# Redesigning a Minibinder Against an ArsR Family Transcriptional Regulator

The target is an ArsR family transcriptional regulator from Euryarchaeota.

Target sequence: MKKETIDLFFSTKTLQIFLKMDEEDYVANIRHKVGCMYSYTTAKMRAFEKLGLVTSERKGRVVWYKLTDRGRVLREKLKDLVEG

Starting design, a 73-residue minibinder: QTLGEGIVASFMLQIEFNADEARRSRSPGRRREARRLLRFHIRVLRRMLNAPDFDLSPEVRREGRAFLRRYEQ

The predicted pose of the binder on its target:
Amino acid sequence: MKKETIDLFFSTKTLQIFLKMDEEDYVANIRHKVGCMYSYTTAKMRAFEKLGLVTSERKGRVVWYKLTDRGRVLREKLKDLVEG
Amino acid sequence: QTLGEGIVASFMLQIEFNADEARRSRSPGRRREARRLLRFHIRVLRRMLNAPDFDLSPEVRREGRAFLRRYEQ
């Protein structure tokens, strides 16, 4: 957990991806908002899921990601700290 | 170890990396970007360490504050 968290948040776009996603969102939309590659965004979303910050569900041909309670709480705290 | 402590550790590494980049890079553009990122990570790290509801142990808070003293004038 520590190494994965360090590696994840060391990446320069990770915070932007996490803070700019909607409560429920999909990779194509998120990467458009952040201005990064689809595969890069997918890797970050899978890492967030492994840490319990989001869950995923396939709705038709698209995989949707939804913030968990833990993810939502962390995101609100980080938004306050970044924007404060 | 909490997620917050991992995020703090990551910010410390970012600060070290960008402080070194700002000092050693031969590119003025890279130095300028490194200084911008350095200021950002210092500001947010200080706020994380001072937020009582951010899930950090007292030991991590003390270590983080000692770390920040090295980068504040």

Both the structures and the binding outcomes described here were computed from models of the two chains together; none was measured.

## Trial 1: I7K

The starting design served as the first parent sequence. Its I7, in the binder's first helix, packed against F9 and L74 of the target. The swap put lysine there.

I7K was a much poorer predicted binder, so the parent sequence stayed as it was. The model settled on no dependable placement for the variant, so its new contacts are unknown. The likely reason is that a charged side chain is a poor replacement for a greasy one between a phenylalanine and a leucine.

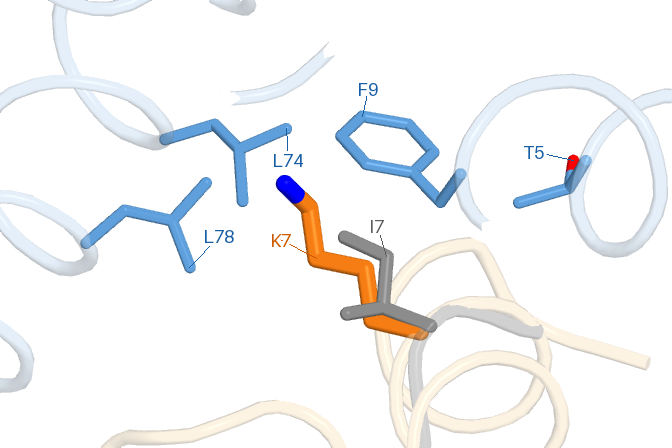
I7K laid onto the earlier design's pose, with the old side chain gray, the new one orange and target residues T5, F9, L74 and L78 blue. These views use one predicted model apiece and draw its polar contacts as dashes; only those that persist from model to model count as bonds in the text.

## Trial 2: F11V

One helical turn further along, the binder's F11 made only slight contact with the target's L15. The swap replaced its aromatic ring with the smaller, still greasy valine.

The change was expected to reduce affinity greatly, and the parent sequence was kept. Again the variant's position on the target could not be modelled with confidence. Slight contact with L15 does not account for so large a loss; the missing bulk of the ring may matter, but that is an inference.

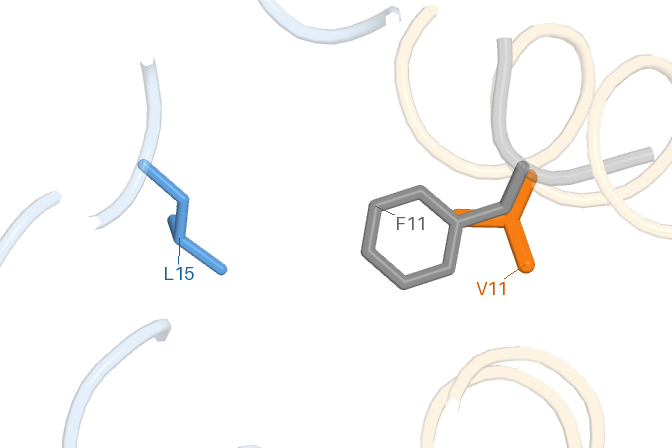
Close-up of F11V beside target residue L15.

## Trial 3: A51S

A51 lies in the loop after the binder's second helix, where it just grazed the target's L81. Serine is nearly the same size but adds a hydroxyl group.

A51S was predicted to bind about as well as the parent sequence, which was not replaced. S51 had no lasting contact with the target. Elsewhere, the binder's V44 gained packing on L81, while L3 lost contact with L53 and S10 lost its hydrogen bond to the backbone of I6. Since A51 contributed little contact to begin with, a small change there probably had little to disturb.

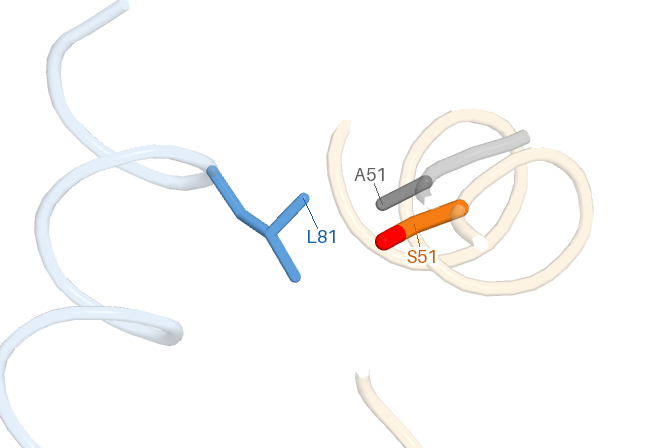
Close-up of A51S beside target residue L81.

## Trial 4: I7T + Q14H

This trial returned to I7, which packed on the target's F9 and L74, and paired it with Q14, whose side chain hydrogen-bonded to the backbone of F10 and packed on that residue. Threonine replaced the first and histidine the second.

The pair was a far poorer predicted binder than the parent sequence, which carried on unchanged. No trustworthy arrangement emerged from the model. Threonine is smaller and more polar than isoleucine, which may have weakened the greasy contact, but the trial cannot divide the loss between the two swaps.

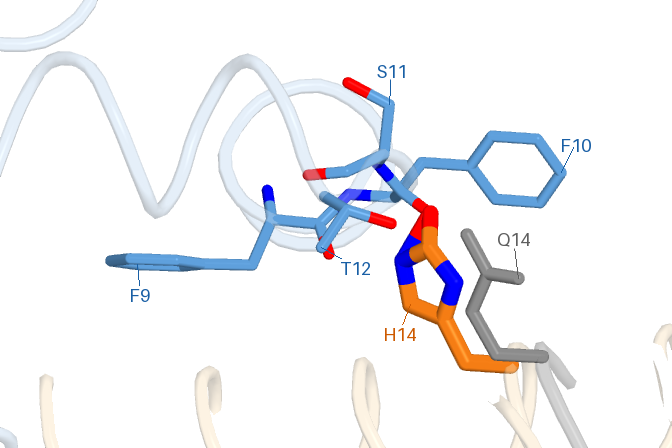
Close-up of Q14H near target residues F9, F10, S11 and T12.

## Trial 5: L13S + R47M

In the parent sequence, L13 packed on the target's F10. On the binder's second helix, R47 hydrogen-bonded through its side chain to the backbone of L81 and packed on L81 and G84. The swaps introduced serine at 13 and methionine at 47.

Together they were expected to reduce affinity severely, and neither was carried forward. The variant's contacts could not be modelled reliably. One swap removed greasy bulk and the other a positive charge, so either or both may be responsible.

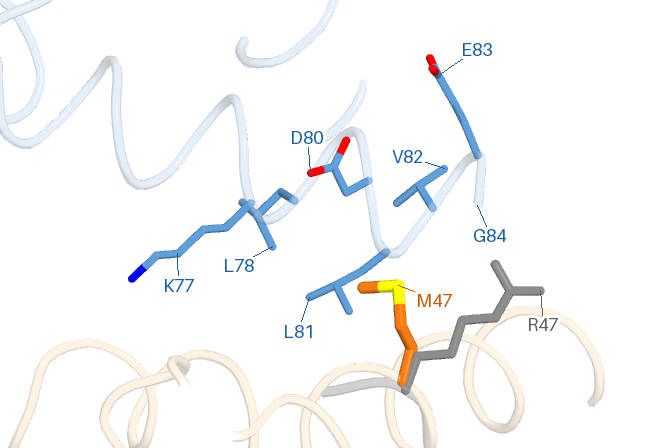
R47M laid onto the earlier design's pose, near target residues K77, L78, D80, L81, V82, E83 and G84.

## Trial 6: R47K + M48I

R47 was changed again, this time to lysine, which retains the positive charge. Its neighbor M48, which packed on the target's L81, became isoleucine.

Computed binding was much poorer, and the parent sequence remained in place. Yet K47 still hydrogen-bonded to the backbone of L81 and packed on L81, losing only G84, and I48 still packed on L81. Farther away, Q1 lost K2, L3 lost L53, and S10 lost its hydrogen bond to the backbone of F9, while Q14 gained packing on S11. The local contacts alone do not explain the size of the drop, and the two swaps cannot be separated.

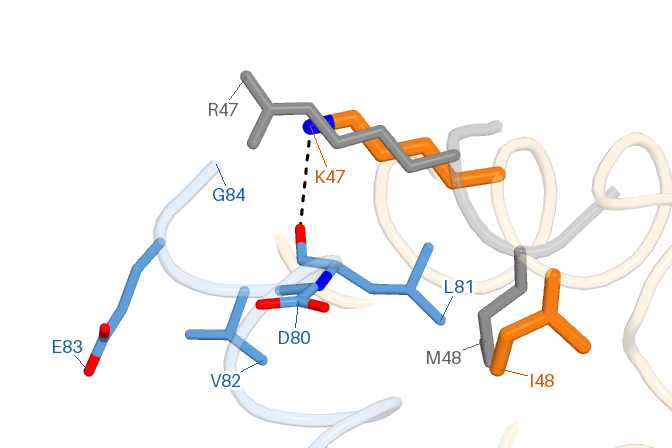
Close-up of R47K + M48I near target residues D80, L81, V82, E83 and G84.

## Trial 7: F11Y

F11, with its slight contact to the target's L15, was next swapped for tyrosine. This keeps the aromatic ring and adds a hydroxyl group.

F11Y proved a far poorer predicted binder and was set aside. With no reliable pose, its contacts cannot be described. The added polar group may be unwelcome at this position, though the parent's contacts offer no direct proof.

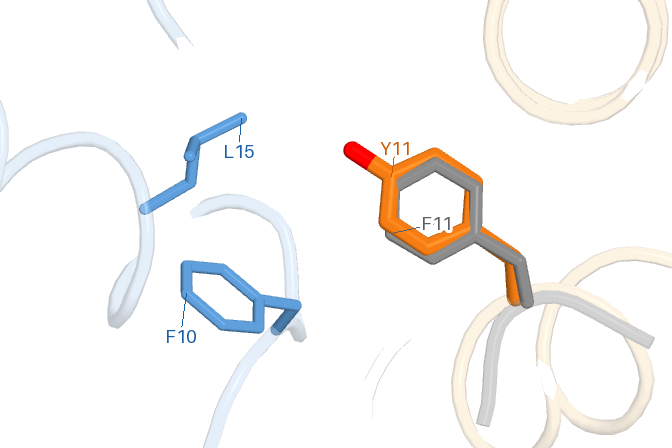
Close-up of F11Y near target residues F10 and L15.

## Trial 8: F40Y

On the binder's second helix, F40 packed on L15 and V82 of the target. The swap to tyrosine again added one hydroxyl group to an aromatic ring.

The variant was a poorer predicted binder, by a plain rather than a large margin, and the parent sequence held. Y40 still packed on V82 but no longer on L15. Extra polarity beside two greasy residues is a plausible cause.

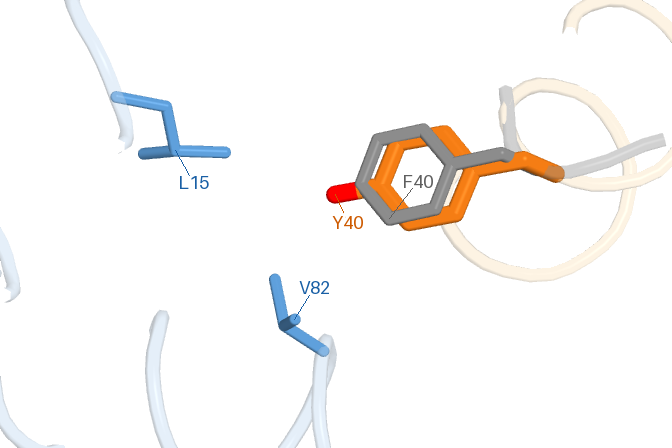
Close-up of F40Y near target residues L15 and V82.

## Trial 9: R43E

One turn further along the same helix, the binder's R43 used its side chain to hydrogen-bond to the backbone of V82 on the target. Glutamate reversed the charge at that position.

R43E was expected to reduce affinity, and the parent sequence was retained. E43 held no steady contact with the target. Two contacts from the first helix also disappeared: A9 with I6, and L13 with F10. The likeliest local reason is that the hydrogen bond made by the positively charged side chain was not replaced.

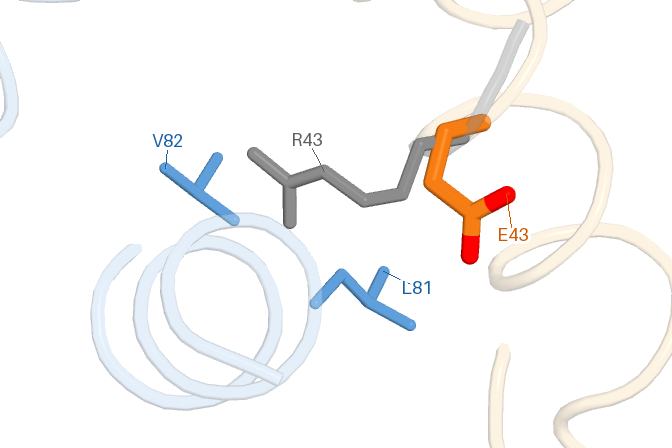
Close-up of R43E near target residues L81 and V82.

## Trial 10: L3N + Q14I

L3, near the start of the binder, reached a broad patch of the target: M1, T5, L51, L53 and R70. Q14 hydrogen-bonded to the backbone of F10 and packed on it. Here the leucine became polar asparagine, and the polar glutamine became greasy isoleucine.

The double variant was a much poorer predicted binder, leaving the parent sequence unchanged. The model gave no settled view of its contacts. L3N gave up greasy surface and Q14I gave up a polar side chain that had been hydrogen-bonding; either could have contributed.

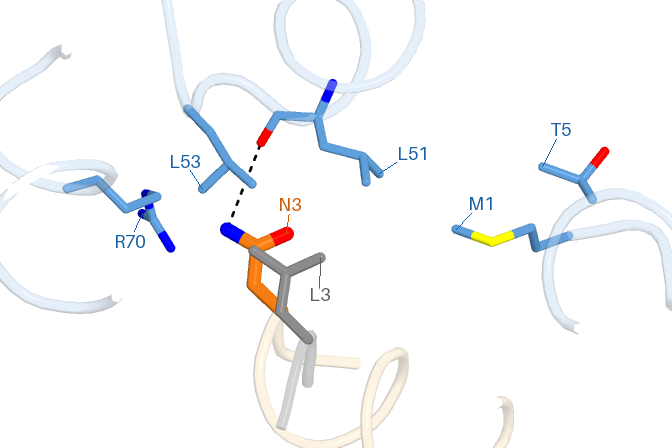
Close-up of L3N near target residues M1, T5, L51, L53 and R70.

## Trial 11: M48E

M48 packed on the target's L81. This trial changed it alone, to negatively charged glutamate.

The swap was expected to reduce affinity sharply, so methionine stayed in the parent sequence. How E48 would sit against the target remained unresolved. A charged group facing a leucine is the probable difficulty.

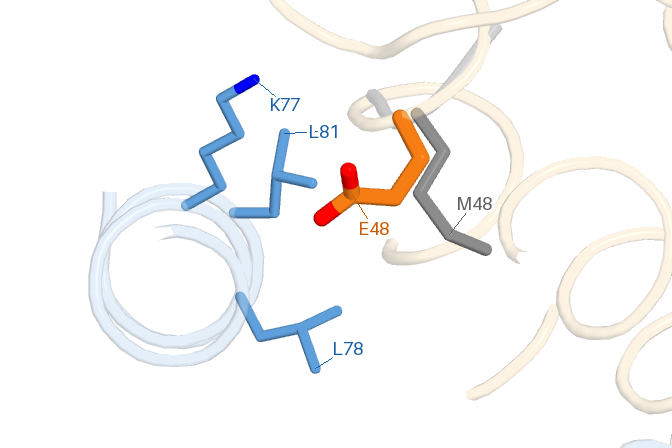
M48E laid onto the earlier design's pose, near target residues K77, L78 and L81.

## Trial 12: R47P

The binder's R47, which hydrogen-bonded to the backbone of L81 and packed on L81 and G84, was now changed alone, to proline.

R47P was a far poorer predicted binder, and arginine was retained. No pose could be relied on. Proline has neither arginine's charge nor its length, and it generally fits badly inside a helix, so both the contact and the helix itself may have suffered.

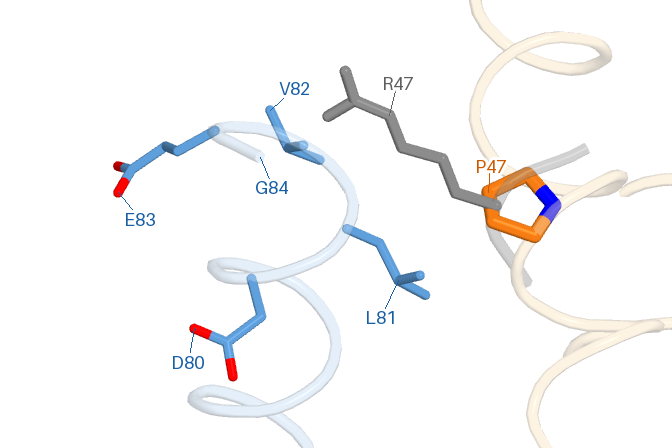
Close-up of R47P near target residues D80, L81, V82, E83 and G84.

## Trial 13: F11W

Tryptophan took the place of F11, the residue that only brushed the target's L15. It is aromatic, like phenylalanine, but larger.

Affinity was predicted to fall, plainly though not drastically, and the parent sequence was kept. W11 did pack on L15, but F40 lost its own contact with that residue. The bulkier ring may have gained its place at F40's expense, so one new contact did not mean a better interface.

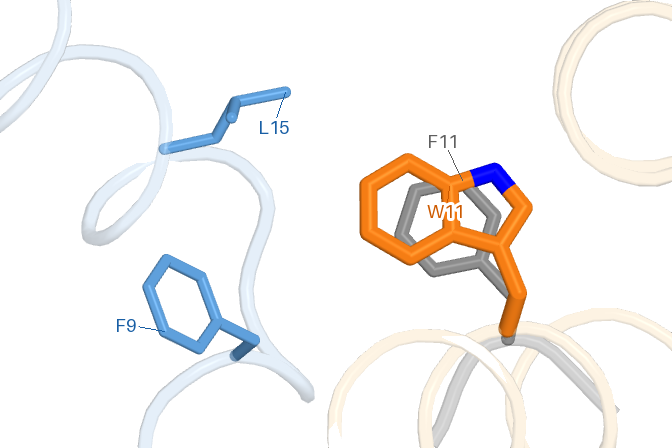
Close-up of F11W near target residues F9 and L15.

## Trial 14: S10N

S10 lay against the target's first helix, its side chain hydrogen-bonding to the backbone of I6, F9 and F10 and packing on I6 and F9. Asparagine is also polar, but larger.

S10N was a far poorer predicted binder, and the parent sequence was not changed. N10 kept hydrogen bonds to the backbone of F9 and F10 and packed on both, but lost I6. The binder's A9 also lost I6, and Q1 lost K2. The extra size is the likely problem, since the polarity was preserved.

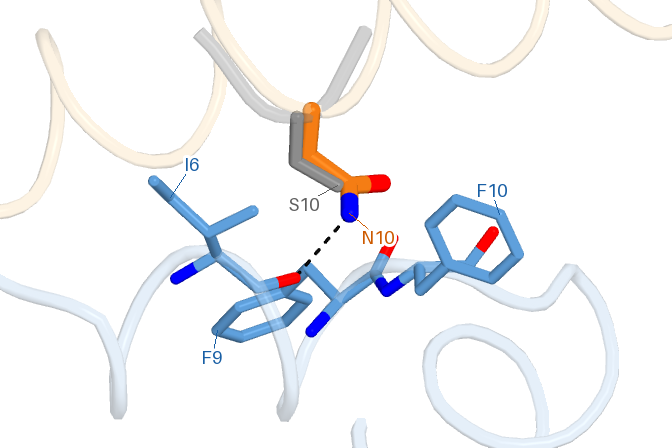
Close-up of S10N near target residues I6, F9 and F10.

## Trial 15: F17Y + R69K

F17, in the first helix, and R69, in the third, had no steady contact with the target. The swaps made them tyrosine and lysine.

The pair was a better predicted binder, and both swaps entered the parent sequence. Neither new residue formed a steady contact in this model, so the contacts do not explain the gain, and it cannot be assigned to one swap or the other.

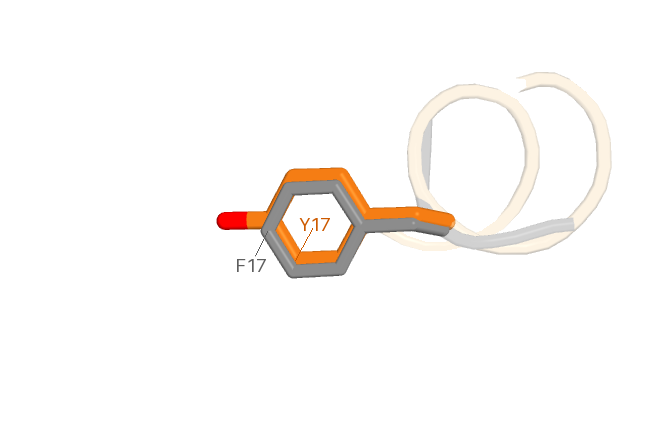
Close-up of F17Y, with no target residue close enough to be drawn.

## Trial 16: R30A

Tested in the updated parent sequence, R30 sat in the second helix without steady contact with the target. Alanine removed its charge and most of its length.

R30A was predicted to bind about equally well, and the parent sequence kept its arginine. A30 touched nothing on the target either, which fits a position away from the interface.

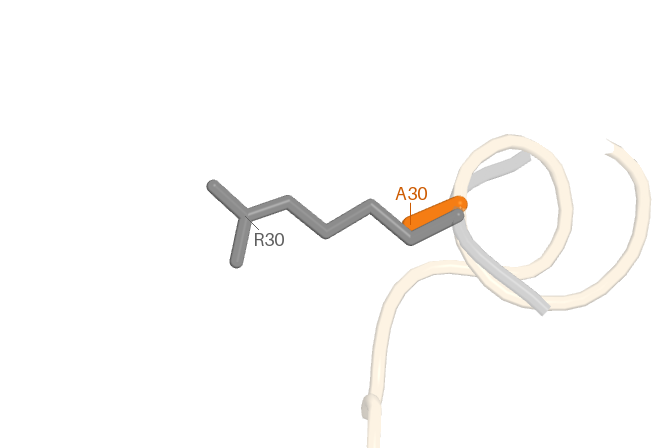
Close-up of R30A, with no target residue close enough to be drawn.

## Trial 17: G4E

G4, near the start of the first helix, had no side chain to offer and no steady contact with the target. Glutamate supplied both length and a negative charge.

G4E was expected to enhance affinity, and it joined the parent sequence. E4 packed on the target's L74 and formed a salt bridge with K77. The pairing of opposite charges is the likely source of the gain.

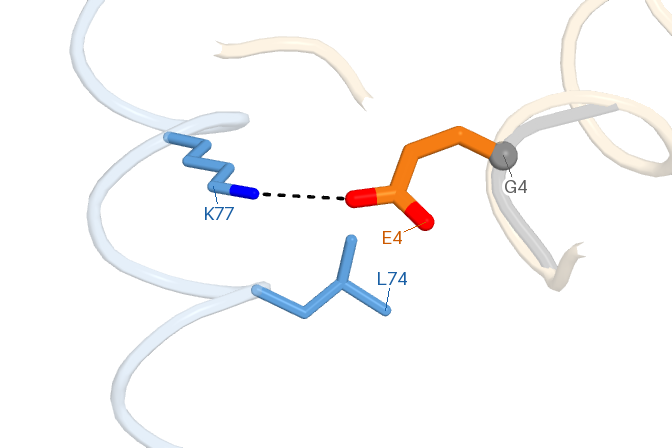
Close-up of G4E near target residues L74 and K77.

## The final design

The overall best was the parent sequence after G4E, carrying F17Y, R69K and G4E. It was a much better predicted binder than the starting design.

Final design: QTLEEGIVASFMLQIEYNADEARRSRSPGRRREARRLLRFHIRVLRRMLNAPDFDLSPEVRREGRAFLKRYEQ

In its confidently modelled complex, Y17 packs on the target's F10, and R47 hydrogen-bonds to the backbone of D80, L81 and G84.

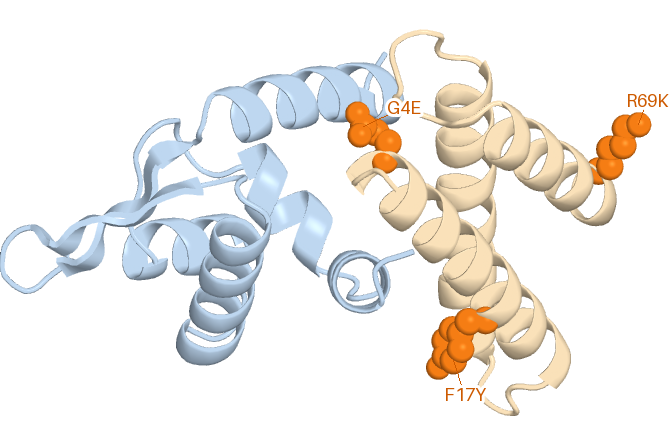
The whole final complex, with the target pale blue, the binder pale orange and the side chains that differ from the start shown as orange spheres.

## What this target wants from a binder

The predictions favor a first helix that sets greasy side chains against the target's F9, F10 and L74. Position 7 favors isoleucine over lysine, and probably over threonine, which was tried only in a pair. Leucines at 3 and 13 and glutamine at 14 look valuable, but their replacements were also tested only in pairs. Position 10 favors small, polar serine. Position 11 favors phenylalanine over valine, tyrosine and tryptophan, even though its contact is slight.

On the second helix, the predictions favor phenylalanine at 40, arginine at 43 and a greasy residue at 48, where glutamate did badly and isoleucine was not tested alone. Arginine is favored at 47: proline alone did badly, as did the pairs containing lysine or methionine.

Near K77, a negative charge at position 4 is favored. Positions 30 and 51 tolerated the one swap tried at each, while the benefit of F17Y + R69K remains shared and unexplained. Above all, the predictions advise against placing charge in greasy contacts, or adding bulk where the fit is already close.